# Side-chain swaps in a minibinder against a NADAR domain protein

The target is a bacterial NADAR domain-containing protein.

Target sequence: MNNAKEEIKFYSELGYYGEFSNFANYPVRLNGQVWQTAEHYFQAQKFENKSYQDKIANALTPMKAAELGRSRKEKIKMNWDKKKDNVMYEVIKAKFMQHEELRSLLVGTNNAIIVEHTENDAYWGDGGNGKGKNKLGKILMKVREELK

Starting minibinder: MSPEERRIRALLIEIQALKAIEDGLTEEEKEEVDAYAERLADGAVDLLMSLPPEERARVVRYLRRNSPRLARAAARVARRRRRR

Predicted complex (target, then binder):
């Protein structure tokens, strides 16, 4: 038996534990409407303009929602850097509460360390080298404890 | 069912849903949907190839009975990858 804490590295919605990715196709009800994915919600909340939020919400794929969320022409909400962790927590909790199979999957990871493993993100993920902040993984582990 | 098979099935269901809406889309929207569906198919093949051979064969057999077009597409991708 291995006494070391298990580590679950997920990379994208396409792979092992891809359900943990914001791109995974698990609709979320929040703020009085249904969002196709957590990615749609997160990216829409970033912007002040309601019409632009609606454009993101209506994207046909989470890849398009993410592309629209990278806009440098649209005004981002004041203090977004301070708000984004709570926005991510909100949508992740809703996602894993609203889909029983996801709740069971997440709780079933027990005490494993959950890591978003990507070279492209050192804030939400581990930066590829394990030195990133892994904020998404930390939120997933927090939500796991709350849903037990 | 293994976690990999569950994920494969979910990806294939999503691909089917994307295909079902294409008739009502503009050409630009079809390109967006097709690009994403191809990404999902590549992911499903990667997961399938990661399975032990006996489990992979069992999953392929299940897919042939229940989603034969997708099973044939996955087989073509897998053959292409082995030749490379």
């Amino acid at each position: 038996m291995n006494n070391a804490k298990e580590e679950i590295k997920f990379y994208s919605e396409l792979g092992y534990y891809g359900e943990f990715s914001n791109f995974a196709n698990y609709p979320v009800r929040l703020n009085g409407q249904v969002w196709q994915t957590a990615e749609h919600y997160f990216q829409a909340q970033k912007f002040e303009n309601k019409s632009y939020q609606d454009k993101i919400a209506n994207a046909l794929t989470p890849m398009k929602a993410a592309e629209l969320g990278r806009s440098r022409k649209e005004k981002i909400k004041m203090n977004w850097d301070k708000k984004k962790d709570n926005v991510m927590y909100e949508v992740i909790k809703a996602k894993f509460m609203q889909h029983e199979e996801l709740r069971s999957l997440l709780v079933g990871t027990n005490n494993a360390i959950i890591v978003e493993h990507t070279e492209n993100d050192a804030y939400w993920g581990d930066g590829g080298n394990g030195k990133g902040k892994n904020k998404l993984g930390k939120i997933l582990m927090k939500v796991r404890e709350e849903l037990k | 069912m293994s976690p990999e098979e569950r994920r494969i099935r979910a990806l294939l269901i999503e691909i089917q849903a994307l295909k079902a809406i294409e008739d009502g889309l503009t050409e630009e929207e079809k390109e967006e949907v097709d690009a994403y569906a191809e990404r999902l198919a590549d992911g499903a093949v990667d997961l399938l190839m990661s399975l032990p051979p006996e489990e992979r064969a069992r999953v392929v057999r299940y897919l042939r009975r229940n989603s034969p077009r997708l099973a044939r597409a996955a087989a073509r991708v897998a053959r292409r990858r082995r030749r490379r």

All structures and effects described here come from computation, and none from experiment.

## Glu29→Tyr and Ala35→Leu

Both swaps lie in the binder's second helix, where Glu29 rests against target Leu60 and Ala35 has no lasting partner. The mutant scores above the starting design and becomes the parent, the design to which further swaps are made.

Tyr29 stays on target Leu60, and Leu35 reaches target Met63. In the first helix, Arg7 moves its hydrogen bond from the backbone of target Glu13 to that of Leu14, and Ile13 replaces Glu14 against target Asn25. Added nonpolar contact may explain the gain, though neither swap can be credited alone.

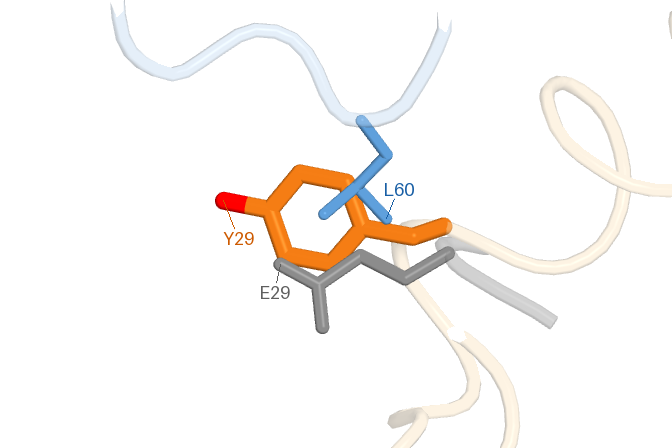
Glu29→Tyr beside target Leu60, with the old side chain in gray, the new one in orange and the target in blue. Here and below, any dashes link polar atoms that lie close in one sampled model; the text goes by what most predictions agree on, which may be fewer bonds.

## Arg65→Glu and Asn66→Asp

These neighbors in the binder's third helix make no sustained contact with the target. The result is a large predicted loss, and the parent stays. Neither acid engages the target, yet the binder shifts and its Ile13 leaves target Asn25. The added negative charge may act indirectly; local contacts offer no explanation.

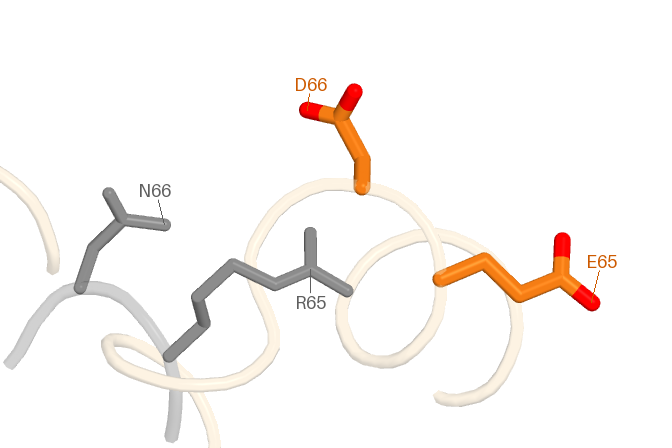
Arg65→Glu and Asn66→Asp, with the old binder laid onto the new pose and no target residue near enough to draw.

## Leu12→Ile and Tyr62→Gln

Binder Leu12, in the first helix, and Tyr62, in the third, both lack a regular target partner. By the model, this mutant is far less likely to bind, and it is dropped. It has no reliable placement on the target, perhaps because the swaps disturb packing between the binder's own helices.

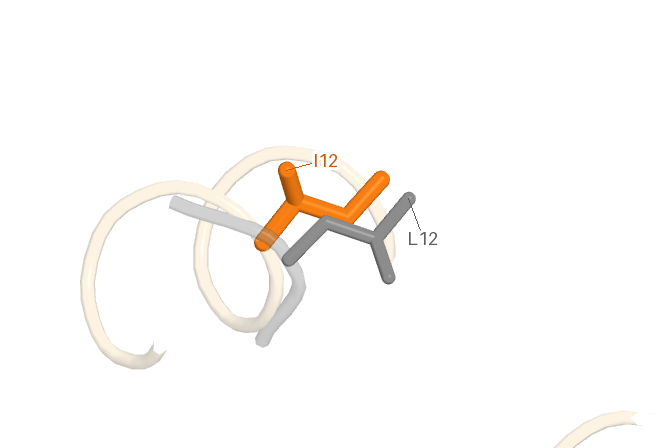
Leu12→Ile superimposed on the parent's pose, with no target residue in drawing range.

## Arg9→His, Ala10→Val and Gly43→Arg

Binder Arg9 forms a salt bridge with target Glu101. Ala10 grazes target Glu13 and Leu14, and Gly43, in the second helix, grazes the same leucine. The mutant scores far below the parent, which is retained. No dependable complex emerges. Histidine, shorter and mostly neutral, probably cannot keep the bridge, and the larger residues at 10 and 43 may crowd the target loop.

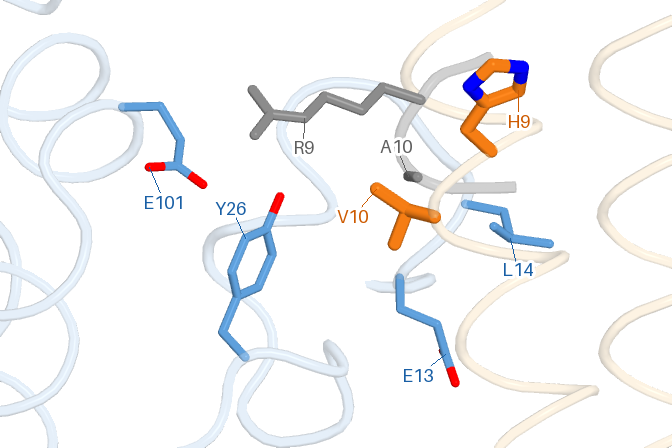
Arg9→His and Ala10→Val on the parent's pose, with target Glu13, Leu14, Tyr26 and Glu101.

## Ile13→Leu, Thr26→Ser and Arg39→Glu

Binder Ile13 meets target Asn25, while Thr26 sits in a binder loop without a partner. Arg39, in the second helix, pairs with target Glu13 and lies along Phe23 and Met63. The swaps are predicted to weaken binding greatly and are discarded. The binder's position becomes uncertain. Charge reversal opposite target Glu13 is the likeliest cause, although it is not tested alone.

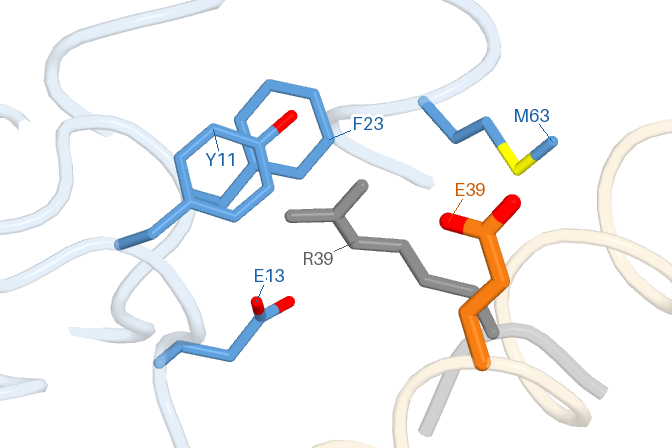
Arg39→Glu on the parent's pose, among target Tyr11, Glu13, Phe23 and Met63.

## Leu35→Glu and Val59→Ile

Binder Leu35 touches target Met63, and Val59, in the third helix, has no persistent target contact. The mutant scores about level with the parent and does not replace it. Glu35 still touches the methionine, although its charge now lies near target Glu67. Position 35 appears tolerant, with no strict need for a hydrophobic residue.

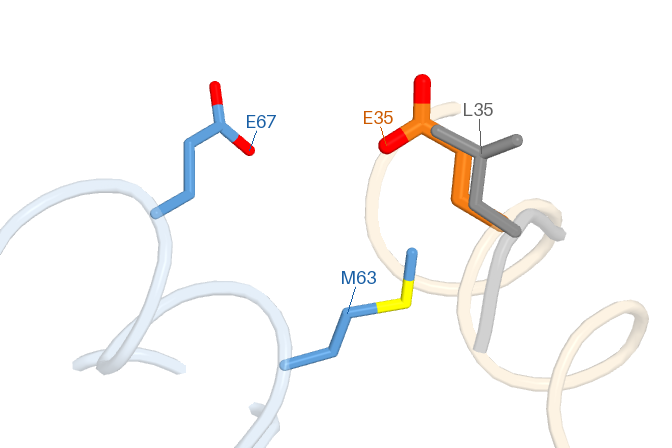
Leu35→Glu near target Met63 and Glu67.

## Arg9→Tyr, Glu32→Leu and Arg39→Lys

Binder Arg9 and Arg39 pair with target Glu101 and Glu13, respectively. Glu32, in the second helix, hydrogen-bonds to the backbone of target Leu60 and Thr61 and to the Thr61 side chain. A large predicted loss leaves the parent in place. The model finds no convincing arrangement. Leucine's side chain cannot accept hydrogen bonds, tyrosine lacks a positive charge, and lysine lacks arginine's broad hydrogen-bonding head, so any of the swaps could contribute.

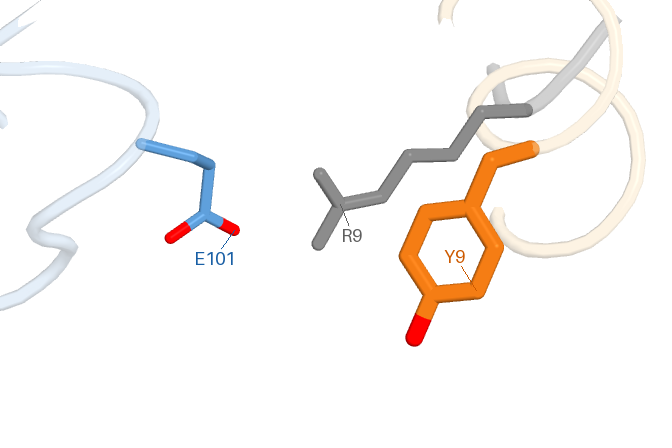
Arg9→Tyr on the parent's pose, facing target Glu101.

## Arg9→Asn and Glu32→Tyr

These swaps again replace the binder's partner for target Glu101 and its link to target Leu60 and Thr61, this time sparing Arg39. The mutant is much less likely to bind, by the model, and is set aside. Its docking is unresolved, so keeping Arg39 is not enough here. Asparagine is short and uncharged, and a tyrosine ring is probably a poor substitute for a compact carboxylate.

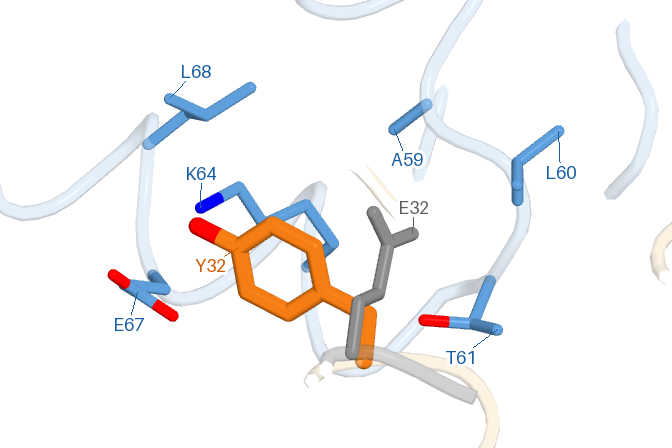
Glu32→Tyr on the parent's pose, with nearby target residues including Leu60, Thr61 and Lys64.

## Pro3→Leu and Arg39→Val

Pro3, at the start of the binder's first helix, leans on target Tyr16, and Arg39 bridges to target Glu13. This pair scores far below the parent and is not kept. No trustworthy binding geometry results. Valine has neither the charge for the bridge nor arginine's reach toward target Phe23 and Met63, a plausible cause, though losing the proline may also matter.

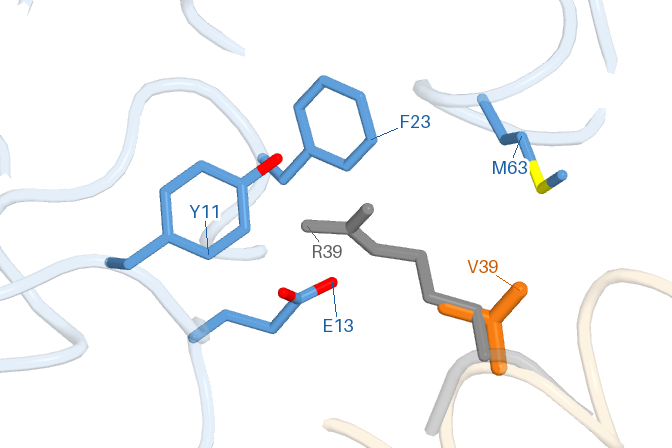
Arg39→Val on the parent's pose, with target Tyr11, Glu13, Phe23 and Met63.

## Arg6→His and Ala44→Ser

Binder Arg6 makes a salt bridge with target Glu19 and contacts Leu105. Ala44, in the second helix, brushes target Leu14. The predicted loss is large, and the parent stands. The model cannot place the mutant with assurance. Histidine probably forfeits the ion pair, while serine brings a polar group toward a nonpolar neighbor.

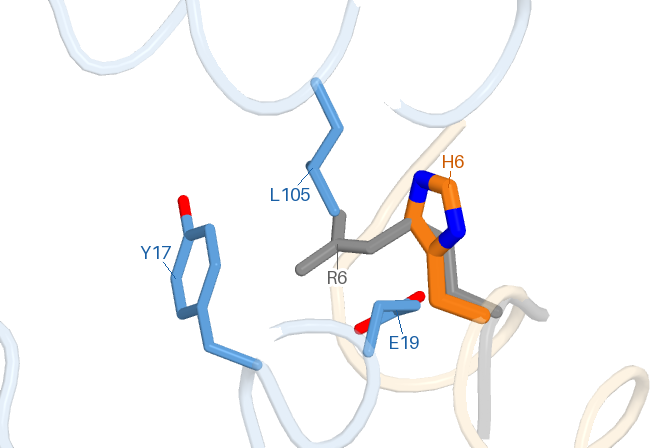
Arg6→His on the parent's pose, near target Tyr17, Glu19 and Leu105.

## Ala17→Leu and Ile21→Ser

In the binder's first helix, Ala17 just reaches target Asn25, and Ile21 sits against target Leu60. The swaps are predicted to weaken binding and are not carried forward.

Leu17 only skims target Asn25 and Leu60, as Ser21 does Leu60 and Thr61. Binder Glu32 loses its packing with Leu60 and its bond to the Thr61 backbone, and Arg6 leaves target Leu105. Removing nonpolar cover from target Leu60 may loosen the neighboring polar contacts.

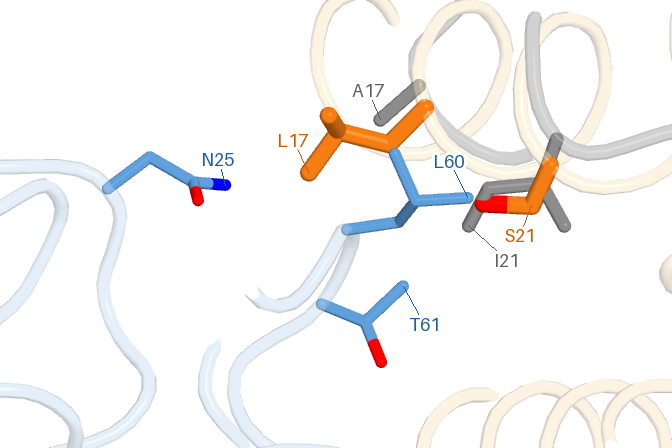
Ile21→Ser and Ala17→Leu near target Asn25, Leu60 and Thr61, with the old binder laid onto the new pose.

## Arg9→Lys and Ala10→Trp

Binder Arg9 pairs with target Glu101, and Ala10 lightly contacts target Glu13 and Leu14. By the model, the mutant is far less likely to bind than the parent, which remains. It settles into no clear orientation. Since lysine preserves the charge, crowding by tryptophan is a reasonable suspect, but a specific need for arginine cannot be excluded.

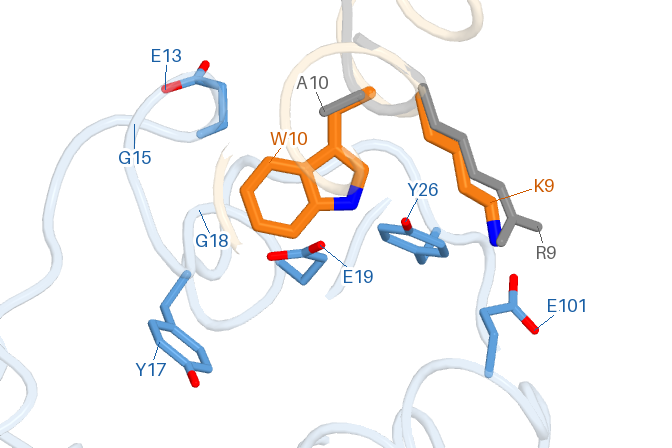
Ala10→Trp and Arg9→Lys on the parent's pose, with target residues including Glu13, Glu19, Tyr26 and Glu101.

## Pro3→Trp and Ala10→His

Binder Pro3 contacts target Tyr16, and Ala10 lies at the edge of target Glu13 and Leu14. The mutant scores far below the parent and is dropped.

Trp3 makes only glancing contact with the tyrosine. His10 hydrogen-bonds to the backbone of target Glu13 and presses against that residue, Leu14, Glu19 and Tyr26, while binder Arg7 loses target Gly15. Extra contacts need not help: burying histidine may cost more than it returns, and the looser fit at position 3 may add to the loss.

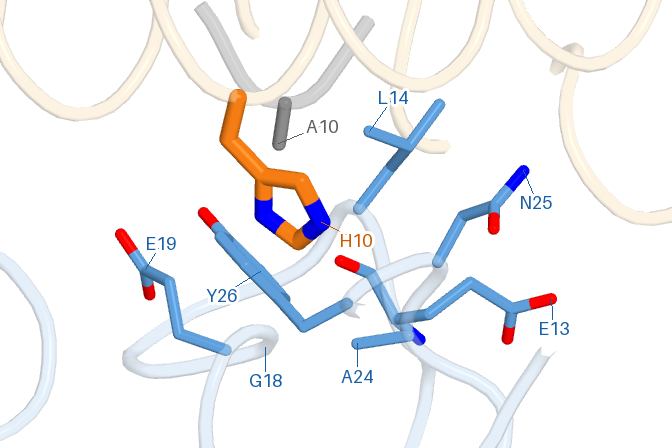
Ala10→His among target residues including Glu13, Leu14, Glu19 and Tyr26.

## Arg7→Val, Tyr29→Val and Glu32→Leu

Binder Arg7 hydrogen-bonds to the backbone of target Leu14 and lies over Gly15 and Tyr16. Binder Tyr29 and Glu32 meet the target loop around Leu60. Together the swaps bring a large predicted loss, and the parent is unchanged. The complex is no longer well defined. Aliphatic side chains cannot replace the hydrogen bonds of Arg7 and Glu32, and valine's low helix propensity may compound the damage.

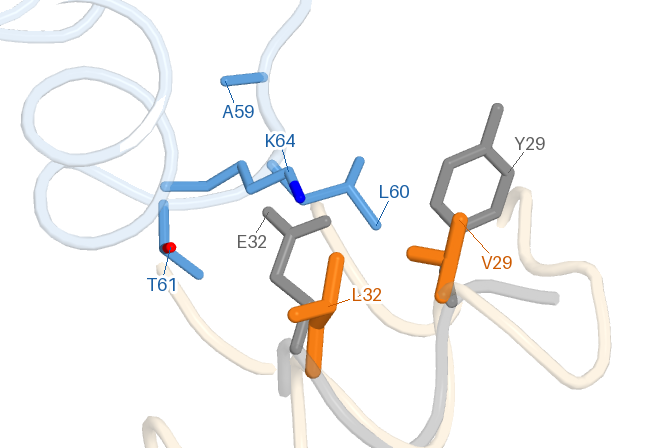
Glu32→Leu and Tyr29→Val on the parent's pose, beside target Ala59, Leu60, Thr61 and Lys64.

## Tyr29→Val, Glu32→Val and Tyr36→Trp

Along the binder's second helix, Tyr29 touches target Leu60, Glu32 bonds to the same loop, and Tyr36 covers target Thr61 and Pro62. The swaps are predicted to weaken binding sharply, and none is kept. With no credible docking, the cause is uncertain, but valine removes Glu32's hydrogen bonds and tryptophan may overfill Tyr36's space.

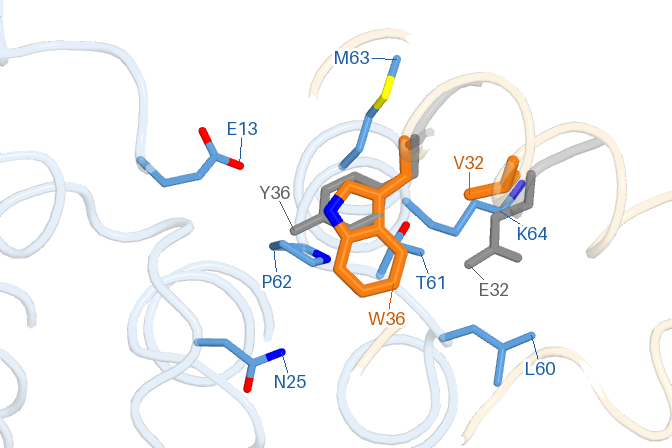
Glu32→Val and Tyr36→Trp on the parent's pose, with target Glu13, Asn25 and Leu60 through Lys64.

## Glu4→Leu and Tyr29→Gln

In the parent, Glu4 of the first helix has no stable partner, and Tyr29 rests on target Leu60. This mutant is more likely to bind, by the model, and becomes the new parent.

Leu4 remains unengaged, and Gln29 keeps the leucine contact, so a ring is evidently unnecessary there. Binder Tyr36 gains a hydrogen bond to target Glu13 and contact with Phe23. Better seating of the second helix may be responsible, but the swaps' separate roles are unknown.

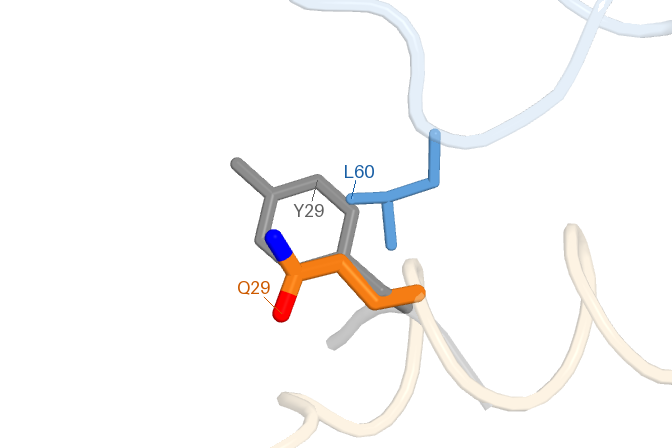
Tyr29→Gln against target Leu60.

## Leu35→Ala, Asp42→Glu and Ala74→Val

Binder Leu35 contacts target Met63, whereas Asp42 in the second helix and Ala74 in the fourth have no consistent partners. The outcome is a predicted gain, and the mutant takes over as parent.

Ala35 still touches the methionine, and Glu42 and Val74 stay unengaged. Binder Val33 now meets target Leu60, and Glu32 regains a hydrogen bond to target Thr61 seen in earlier designs. The helix may sit more snugly, but alanine cannot simply take the credit, since the opposite swap also accompanied a gain.

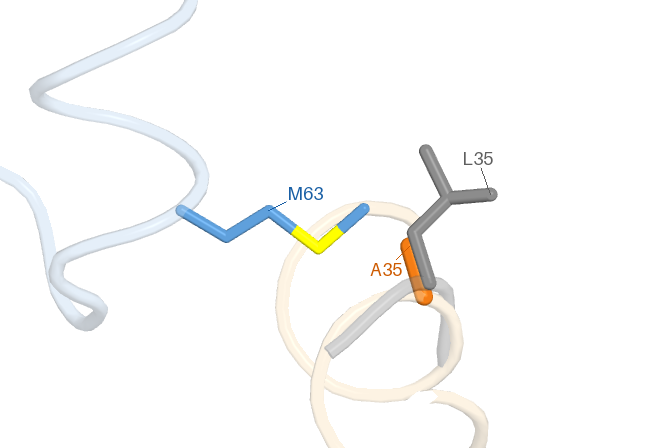
Leu35→Ala beside target Met63.

## Glu32→Gln and Tyr36→Thr

Binder Glu32 bonds to target Leu60 and Thr61. Tyr36 bonds to target Glu13 and fits against Phe23, Thr61, Pro62 and Met63. The mutant scores far below the parent and is discarded. Its placement is unreliable. Threonine is probably too short to span the tyrosine's site, and neutral glutamine may hold the loop less well than glutamate.

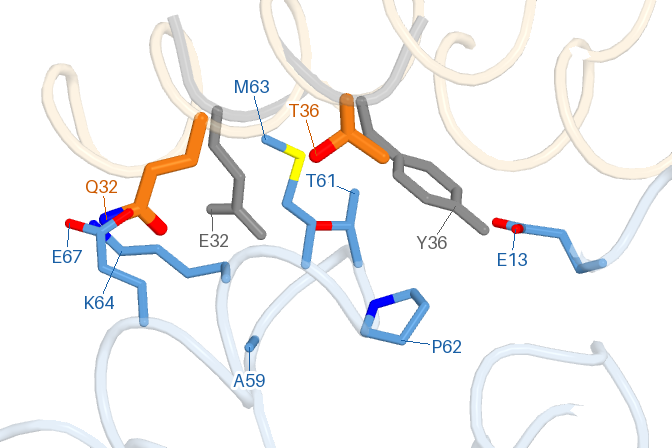
Glu32→Gln and Tyr36→Thr on the parent's pose, with target residues including Glu13 and Thr61 through Lys64.

## Ile13→Val and Glu28→Asp

Binder Ile13 lies against target Asn25, and Glu28, in the second helix, brushes target Lys64. Predicted binding is essentially unchanged, so the parent is kept. Val13 maintains the asparagine contact, while Asp28 no longer reliably reaches the lysine. Both sites seem to tolerate a slightly shorter side chain.

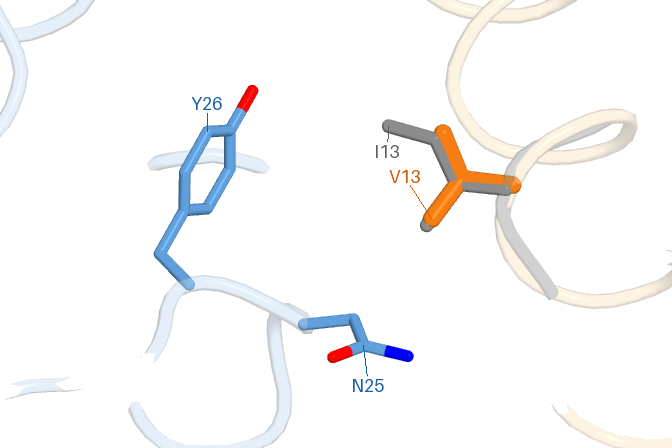
Ile13→Val near target Asn25 and Tyr26.

## The resulting design

The best design is the parent produced by Leu35→Ala, Asp42→Glu and Ala74→Val, and it scores far above the start. With position 35 back to alanine, its net swaps are Glu4→Leu, Glu29→Gln, Asp42→Glu and Ala74→Val. Of these, only Gln29 steadily touches the target, so direct contacts explain the gain incompletely.

Final sequence: MSPLERRIRALLIEIQALKAIEDGLTEEQKEEVDAYAERLAEGAVDLLMSLPPEERARVVRYLRRNSPRLARAVARVARRRRRR

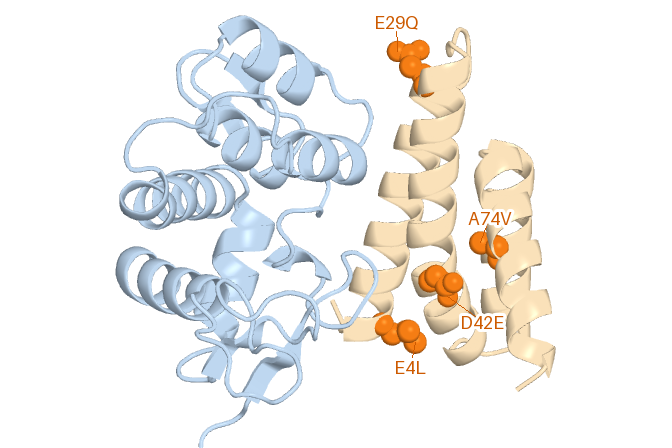
The final complex, with the target in pale blue, the binder in pale orange and side chains that differ from the start as orange spheres.

## What this target asks of a binder

The predictions favor arginines at binder positions 6, 9 and 39, paired with target Glu19, Glu101 and Glu13, respectively, and another at 7 to bond with the backbone of target Leu14. They also favor glutamate at 32 to hydrogen-bond with target Leu60 and Thr61, and tyrosine at 36 to link target Glu13 with the surface from Thr61 to Met63. Every mutant altering one of these shows a large predicted loss, although each carries other swaps too.

Around these polar contacts, the favored design covers target Leu60 with Ile21, Gln29 and Val33, and target Leu14 with Leu11 and Leu40. Binder position 13 accepts isoleucine or valine, 29 accepts glutamine or tyrosine, and 35 accepts alanine, leucine or glutamate.

The predictions argue against enlarging binder Ala10, putting a small polar residue at 21, replacing the interface arginines or trading Glu32 for a neutral side chain. Residues outside the interface also need care, since acids at binder positions 65 and 66, and the combined swaps at 12 and 62, bring large predicted losses.